Scientist: The target is a phage tail assembly protein from Anaerovibrio slackiae, possibly just one domain of it, and the binder is a nanobody, numbered sequentially along its chain.

Target: MPEAVNGADEKANCVVIHLEKPLANGIDTLTLDFDRVNGYTLTLIEKAARKEDRELLTPALSNIYHAMVAAKAAGMHYDAILKLSGKDFTAVCLKVQHFLLG

Starting nanobody: QVQLVESGGGLVQAGGSLRLSCAASGAKLSDLAMTWFRQAPGKEREFVAAVGWNEVSTTYLPSVKGRFTISRDNAKNTVYLQMSSLKPEDTAVYYCGGSRLFLSRREEYVDYWGQGTQVTVSS

Where does the nanobody sit?

Colleague: On a largely helical face, including the target's L44, I45, E52 and M68, and on the neighboring G75 to H77 loop. Its CDR2 and CDR3 loops make most of the starting contacts. Everything here is computational: the structures are models, and each outcome comes from a prediction rather than an assay.

Scientist: Each trial is compared with the baseline, the best design so far. What happens with G52R in CDR2, plus S104R and Y109W in CDR3?

Colleague: Predicted binding is greatly reduced. Originally, the binder's G52 grazes the target's G75, the backbone of S104 hydrogen-bonds to the target's H77, and Y109 touches its A48, M68 and E52. Every substitution adds bulk, so crowding is plausible, but the variant has no reliable placement to inspect.

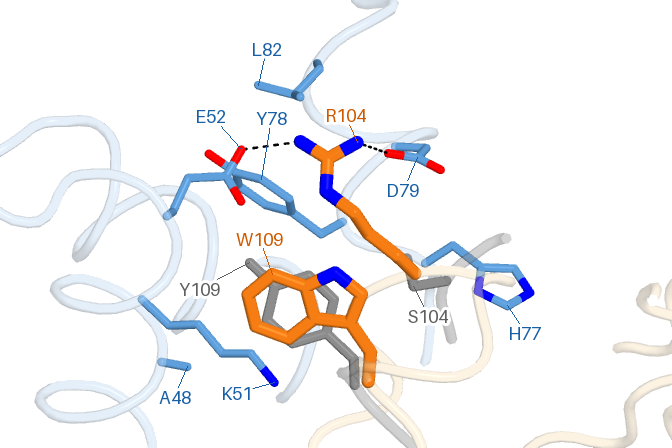
Y109W and S104R are shown with the target's A48, E52 and H77, with old side chains gray, new ones orange and target residues blue. The close-ups each come from a single predicted structure, whose polar contacts are dashed; the description keeps to bonds found in a majority of the models.

Scientist: And S57V, in CDR2?

Colleague: Predicted binding is essentially unchanged, so the baseline stays. Valine still rests against the target's M76 but cannot replace serine's hydrogen bond to the G75 backbone. The binder's N54 also loses its bond to the target's A74. Nonpolar packing may compensate.

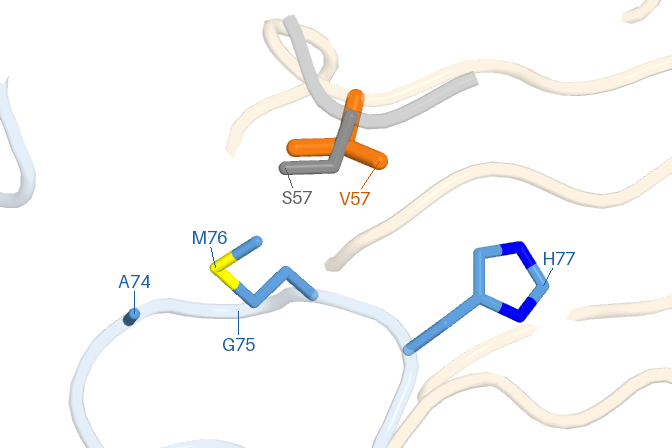
S57V is shown beside the target's G75 and M76.

Scientist: What about L101Y with Y109M?

Colleague: That pair is predicted to bind much worse. The binder's L101 normally nestles against the target's L44 and I45, where tyrosine may fit poorly, and methionine lacks the hydroxyl Y109 offers the target's E52. With no dependable pose, either could be responsible.

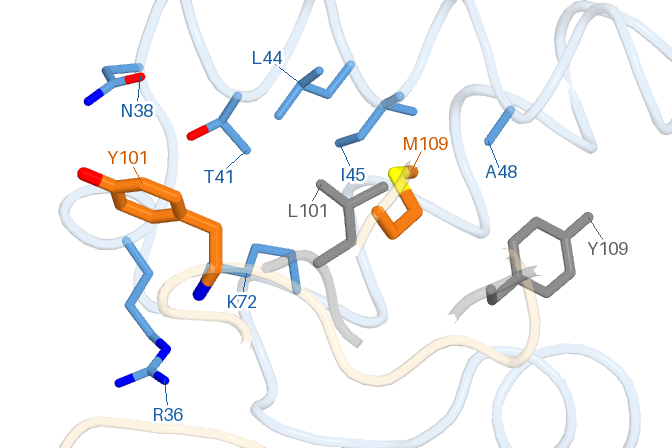
L101Y and Y109M are shown with the target's L44, I45 and A48.

Scientist: How does L103I, in CDR3, fare?

Colleague: It is predicted to improve binding and becomes the baseline. Isoleucine keeps leucine's packing against the target's M76 and H77, though the backbone hydrogen bonds to M76 and Y78 disappear. The binder's W53 gains contact with the target's D33, while T59 leaves H77. Branching nearer the backbone may shape the loop favorably, but the contacts don't clearly explain the gain.

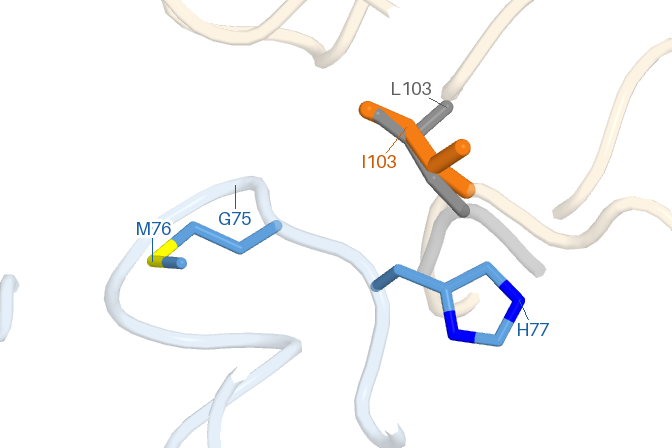
L103I is shown against the target's G75, M76 and H77.

Scientist: What does R100F do in the same loop?

Colleague: It is predicted to impair binding and is dropped. Phenylalanine preserves the packing on the target's L44 and the backbone bond to K72, and even adds contact with Y40. The loss isn't obvious from that, though arginine's flexible, polar-tipped chain may suit this spot better.

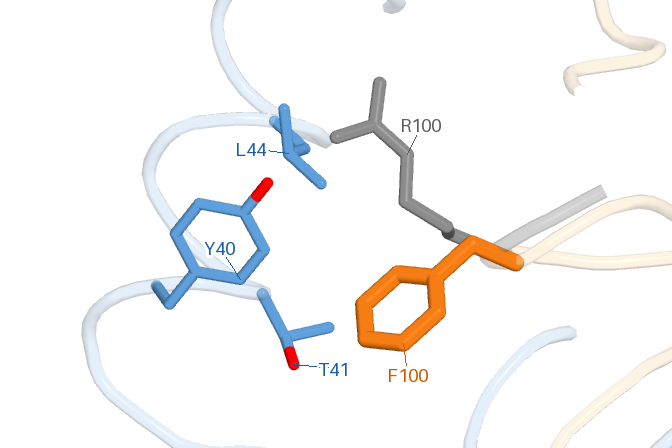
R100F is shown near the target's Y40, T41 and L44.

Scientist: Suppose CDR2 takes E55G, V56Y and S57Y together.

Colleague: They are predicted to stabilize the complex, and all three are kept. The binder's position 55 makes no lasting contact either way, but Y56 newly reaches the target's I27. Y57 spreads across the target's I27, A74 and M76, trading serine's bond to G75 for one to the T29 backbone. Although the binder's W53 loses contact with A74, the rings plausibly cover more nonpolar surface. No single substitution can take the credit.

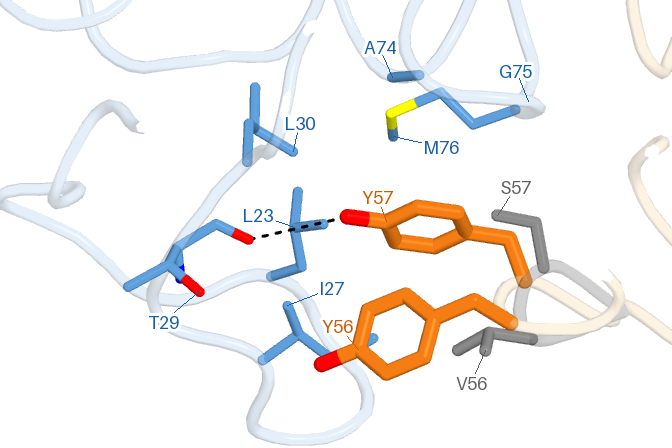
S57Y and V56Y are shown with the target's I27, T29, A74 and M76.

Scientist: And the reversions Y57S and I103L?

Colleague: A large predicted loss, so neither is retained. Serine touches only the target's M76, giving up I27, A74 and T29. Leucine regains a backbone bond to the target's Y78 but stops packing on M76. This fits a useful role for the binder's Y57, without isolating it.

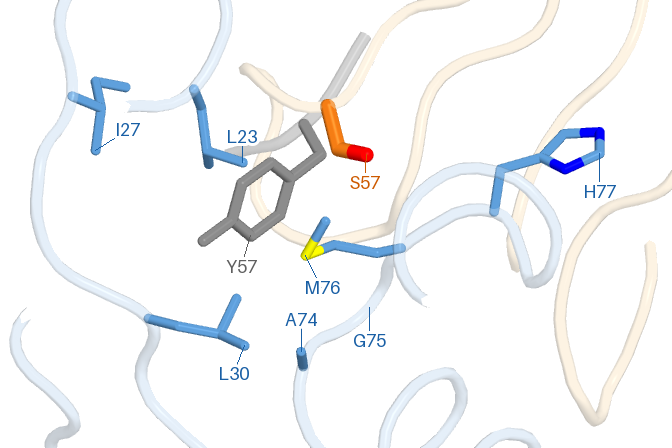
Y57S is shown with the target's I27, A74 and M76.

Scientist: What about G52S alone?

Colleague: The design is predicted to bind worse. Where glycine only brushed the target's G75, serine presses against it and hydrogen-bonds to its backbone. However, the binder's neighboring W53 loses the target's D33. Even a small side chain may nudge CDR2 out of position.

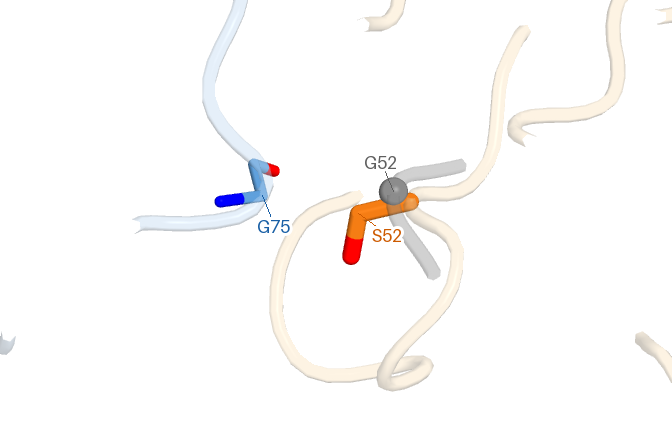
G52S is shown next to the target's G75.

Scientist: How about S30T in CDR1, with L101K and Y109F?

Colleague: Predicted binding is sharply reduced, and the pose becomes uncertain. In the baseline, the binder's S30 bonds to the target's R36 through its backbone, which threonine could also do. Likelier problems are lysine's charge beside the target's greasy L44 and I45, or phenylalanine's inability to hydrogen-bond to E52.

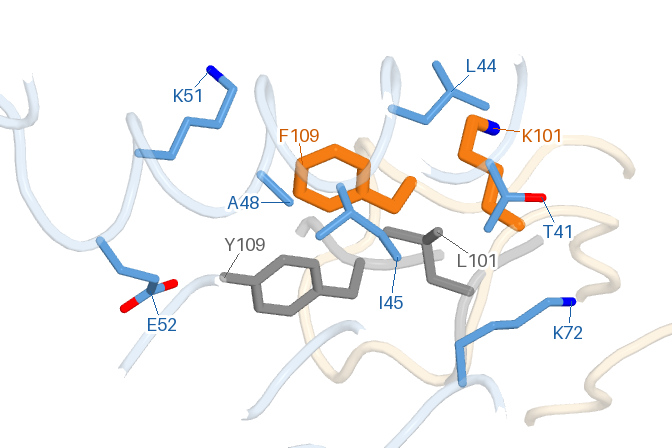
L101K and Y109F are shown with the target's L44, I45 and E52.

Scientist: What comes of L101R with F102L?

Colleague: They are predicted to destabilize the complex severely, leaving no trustworthy arrangement. Arginine would bring charge to the target's L44 and I45, while leucine replaces a ring that lies against its M68, A71 and Y78. Both could disrupt nonpolar packing.

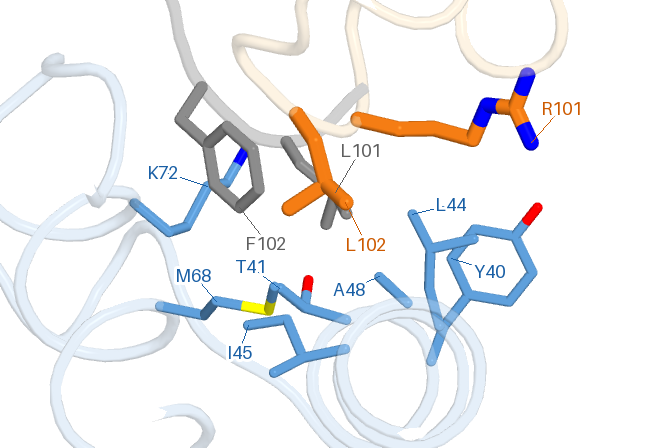
F102L and L101R are shown with the target's L44, I45 and M68.

Scientist: And W53Y with L101F?

Colleague: This variant is predicted to bind far worse, and its placement is unresolved. The binder's W53 spans the target's D33, R36 and G75 and hydrogen-bonds to the K72 backbone, which tyrosine may not reproduce. Phenylalanine at 101 stays hydrophobic but presents a different shape to the target's L44 and I45. Their effects can't be separated.

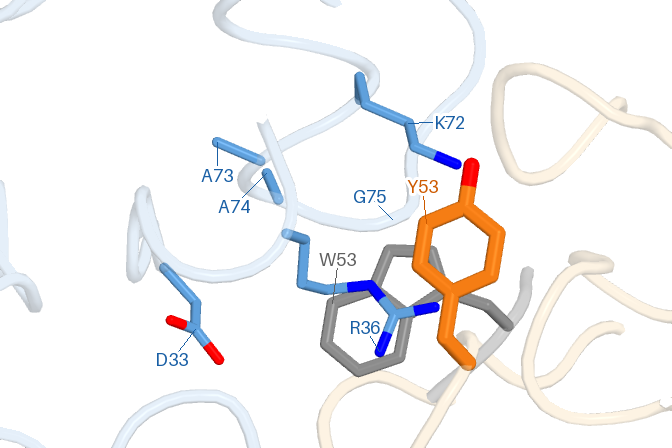
W53Y is shown among the target's D33, R36, K72 and G75.

Scientist: What does F102V do by itself?

Colleague: It brings a predicted loss. Valine keeps the target's M68 but no longer reaches A71 or Y78, so it probably underfills the ring's space. The binder's I103 also slips off the target's M76, and its R105 approaches the target's similarly charged K83.

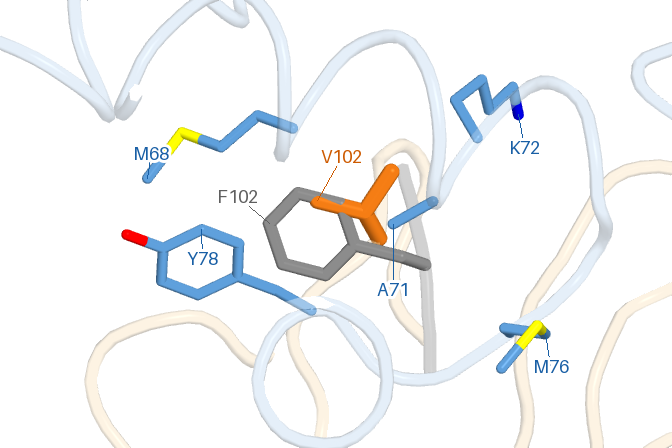
F102V is shown with the target's M68, A71 and Y78.

Scientist: What if Y57R, R100N and F102L are combined?

Colleague: They are predicted to impair binding heavily, with no credible pose. The substitutions remove the binder's rings at 57 and 102 and shorten R100, which in this baseline lies along the target's L44 and hydrogen-bonds to Y40. Any of those changes could contribute.

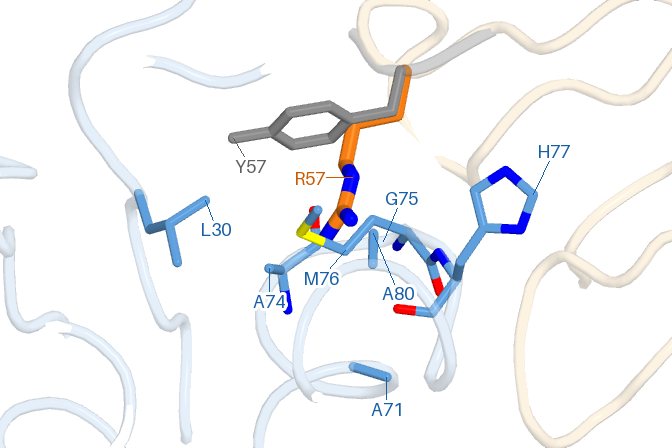
Y57R, overlaid on the earlier design's pose, is shown with the target's A74, M76 and H77.

Scientist: How does N54F, in CDR2, turn out?

Colleague: Predicted binding is reduced. Phenylalanine touches the target's A74 but cannot make asparagine's hydrogen bond to its backbone. Some contacts appear elsewhere, yet the binder's W53 loses the target's D33 and its bond to K72, and the binder's D31 loses a salt bridge with the target's R36. Asparagine may help align this whole region.

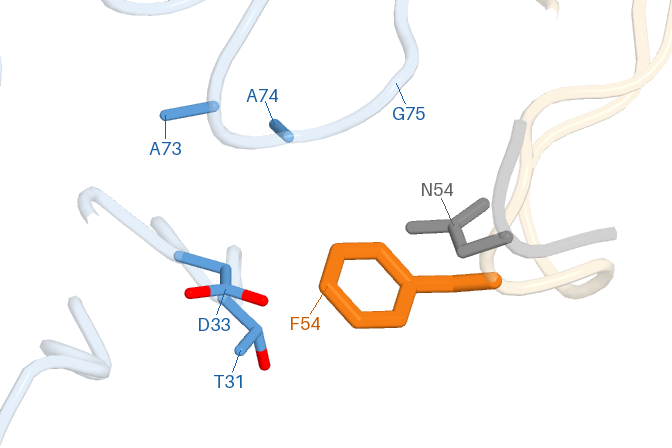
N54F is shown near the target's D33, A74 and G75.

Scientist: And I103L with R106K?

Colleague: The pair is predicted to bind worse. Lysine preserves arginine's salt bridge with the target's E52, and leucine keeps the M76 and H77 packing while adding backbone hydrogen bonds along that stretch. The contacts don't account for the result, though it agrees with the earlier preference for isoleucine.

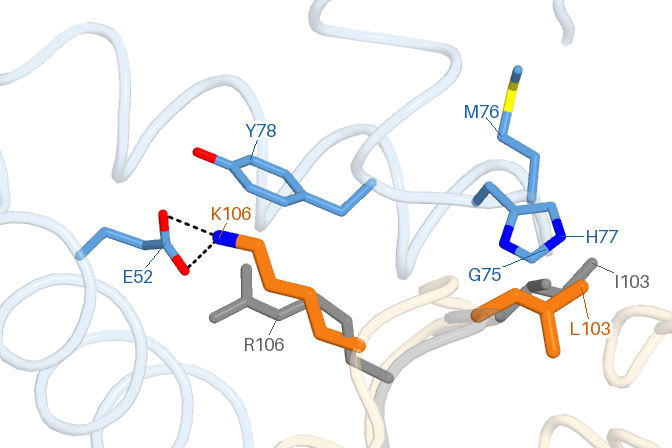
I103L and R106K are shown with the target's E52, M76, H77 and Y78.

Scientist: What about W53F together with R105L, in CDR3?

Colleague: They are predicted to destabilize the complex. Leucine packs against the target's H77, which arginine only skimmed. Phenylalanine retains the target's R36 and G75 but loses D33 and, lacking tryptophan's ring NH, the hydrogen bond to K72. The binder's D31 and N54 lose their polar links too. I suspect W53F, though it isn't tested alone.

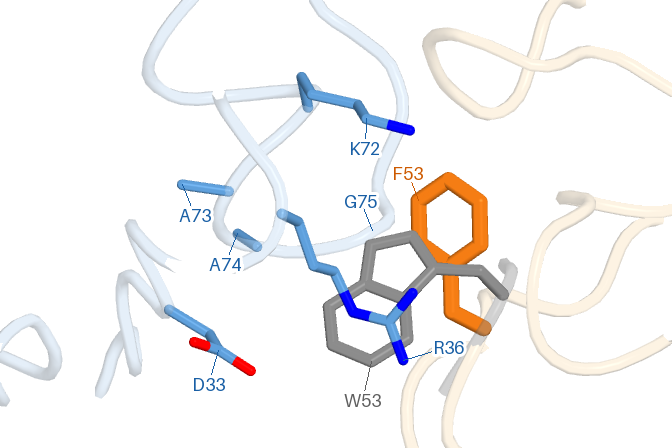
W53F is shown with the target's D33, R36, K72 and G75.

Scientist: What happens with just L101W?

Colleague: There is a large predicted loss, and no convincing pose. Here one substitution suffices, suggesting that leucine's fit against the target's L44 and I45 matters more than hydrophobicity alone. That is consistent with the aromatic and charged replacements in the combined trials.

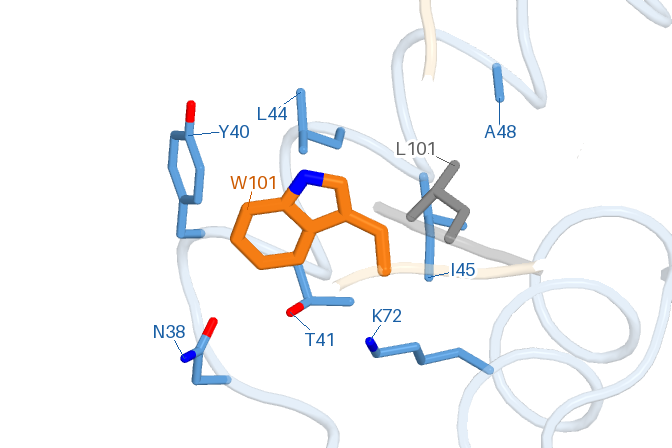
L101W is shown with the target's T41, L44 and I45.

Scientist: And L29I in CDR1 with S99L in CDR3?

Colleague: Predicted binding is greatly improved, making this the baseline. Neither position touches the target steadily, before or after, but CDR3 rearranges. The binder's F102 leaves the target's M68, A71 and Y78 side chains for M76 and H77, while I103 takes over M68 and Y78. The binder's Y57 gains the target's H77 and A80, and its D31 gains a backbone bond to K72. The substitutions may reshape the loops from within, though their shares are unknown.

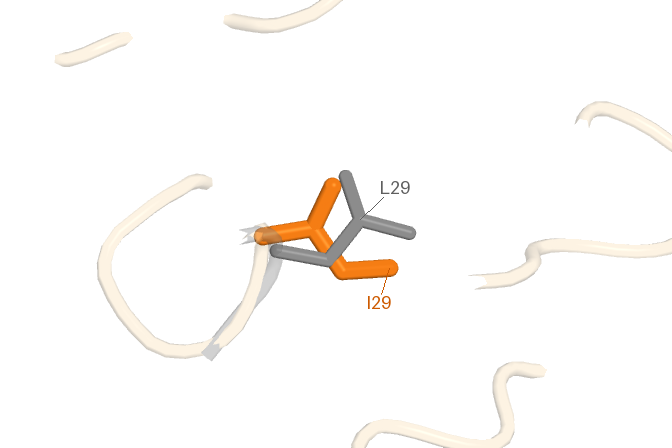
L29I is shown with no target residue close enough to draw.

Scientist: What about R100F with Y109D?

Colleague: They are predicted to bind much worse and are discarded. Phenylalanine keeps the packing on the target's L44 but loses arginine's hydrogen bond to Y40. Aspartate abandons tyrosine's contacts with the target's K51 and E52, and might be repelled by the latter. The binder's F102 also swings back toward the target's M68 and Y78, and the recent D31 and Y57 contacts vanish.

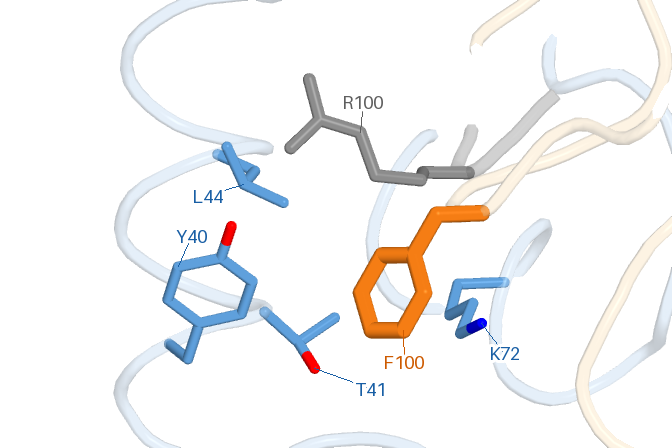
R100F is shown with the target's Y40, L44 and K72.

Scientist: Which design comes out best overall?

Colleague: The one carrying L29I, E55G, V56Y, S57Y, S99L and L103I. It is predicted to bind far better than the start, with a confidently modelled interface.

Its sequence is: QVQLVESGGGLVQAGGSLRLSCAASGAKISDLAMTWFRQAPGKEREFVAAVGWNGYYTTYLPSVKGRFTISRDNAKNTVYLQMSSLKPEDTAVYYCGGLRLFISRREEYVDYWGQGTQVTVSS

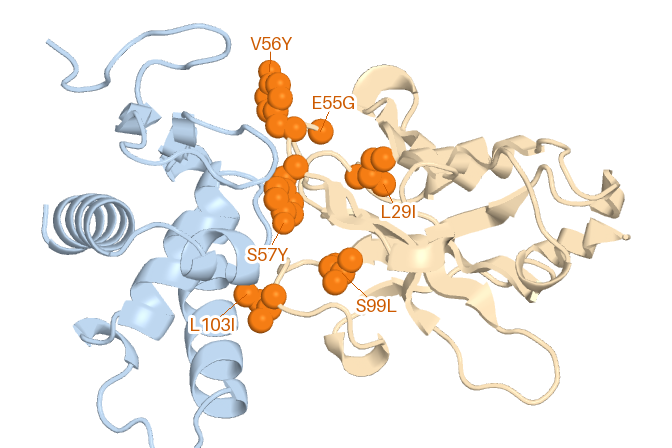
The whole final complex is shown with the target pale blue, the binder pale orange and side chains that differ from the start as orange spheres.

Scientist: So what does this target want from a binder?

Colleague: The predictions favor nonpolar side chains of the right shape, bordered by polar anchors. In CDR3, that means leucine at 101 against the target's L44 and I45, with phenylalanine at 102 and isoleucine at 103 covering its M68 and M76 to Y78. Arginine at 100 and tyrosine at 109 supply hydrogen bonds to the target's Y40 and E52.

In CDR2, they favor glycine at 52, tryptophan at 53 and asparagine at 54 along the target's K72 to G75 backbone, and tyrosine at 57 over its I27 and M76. The binder's D31 pairs with the target's R36, and its I29 and L99, supported only as a pair, seem to help indirectly.

The predictions argue against rings or charges at the binder's 101, smaller side chains at 102, and swapping its polar anchors for phenylalanine. Some of that evidence comes only from combined substitutions, and an added contact is no guarantee of a predicted gain.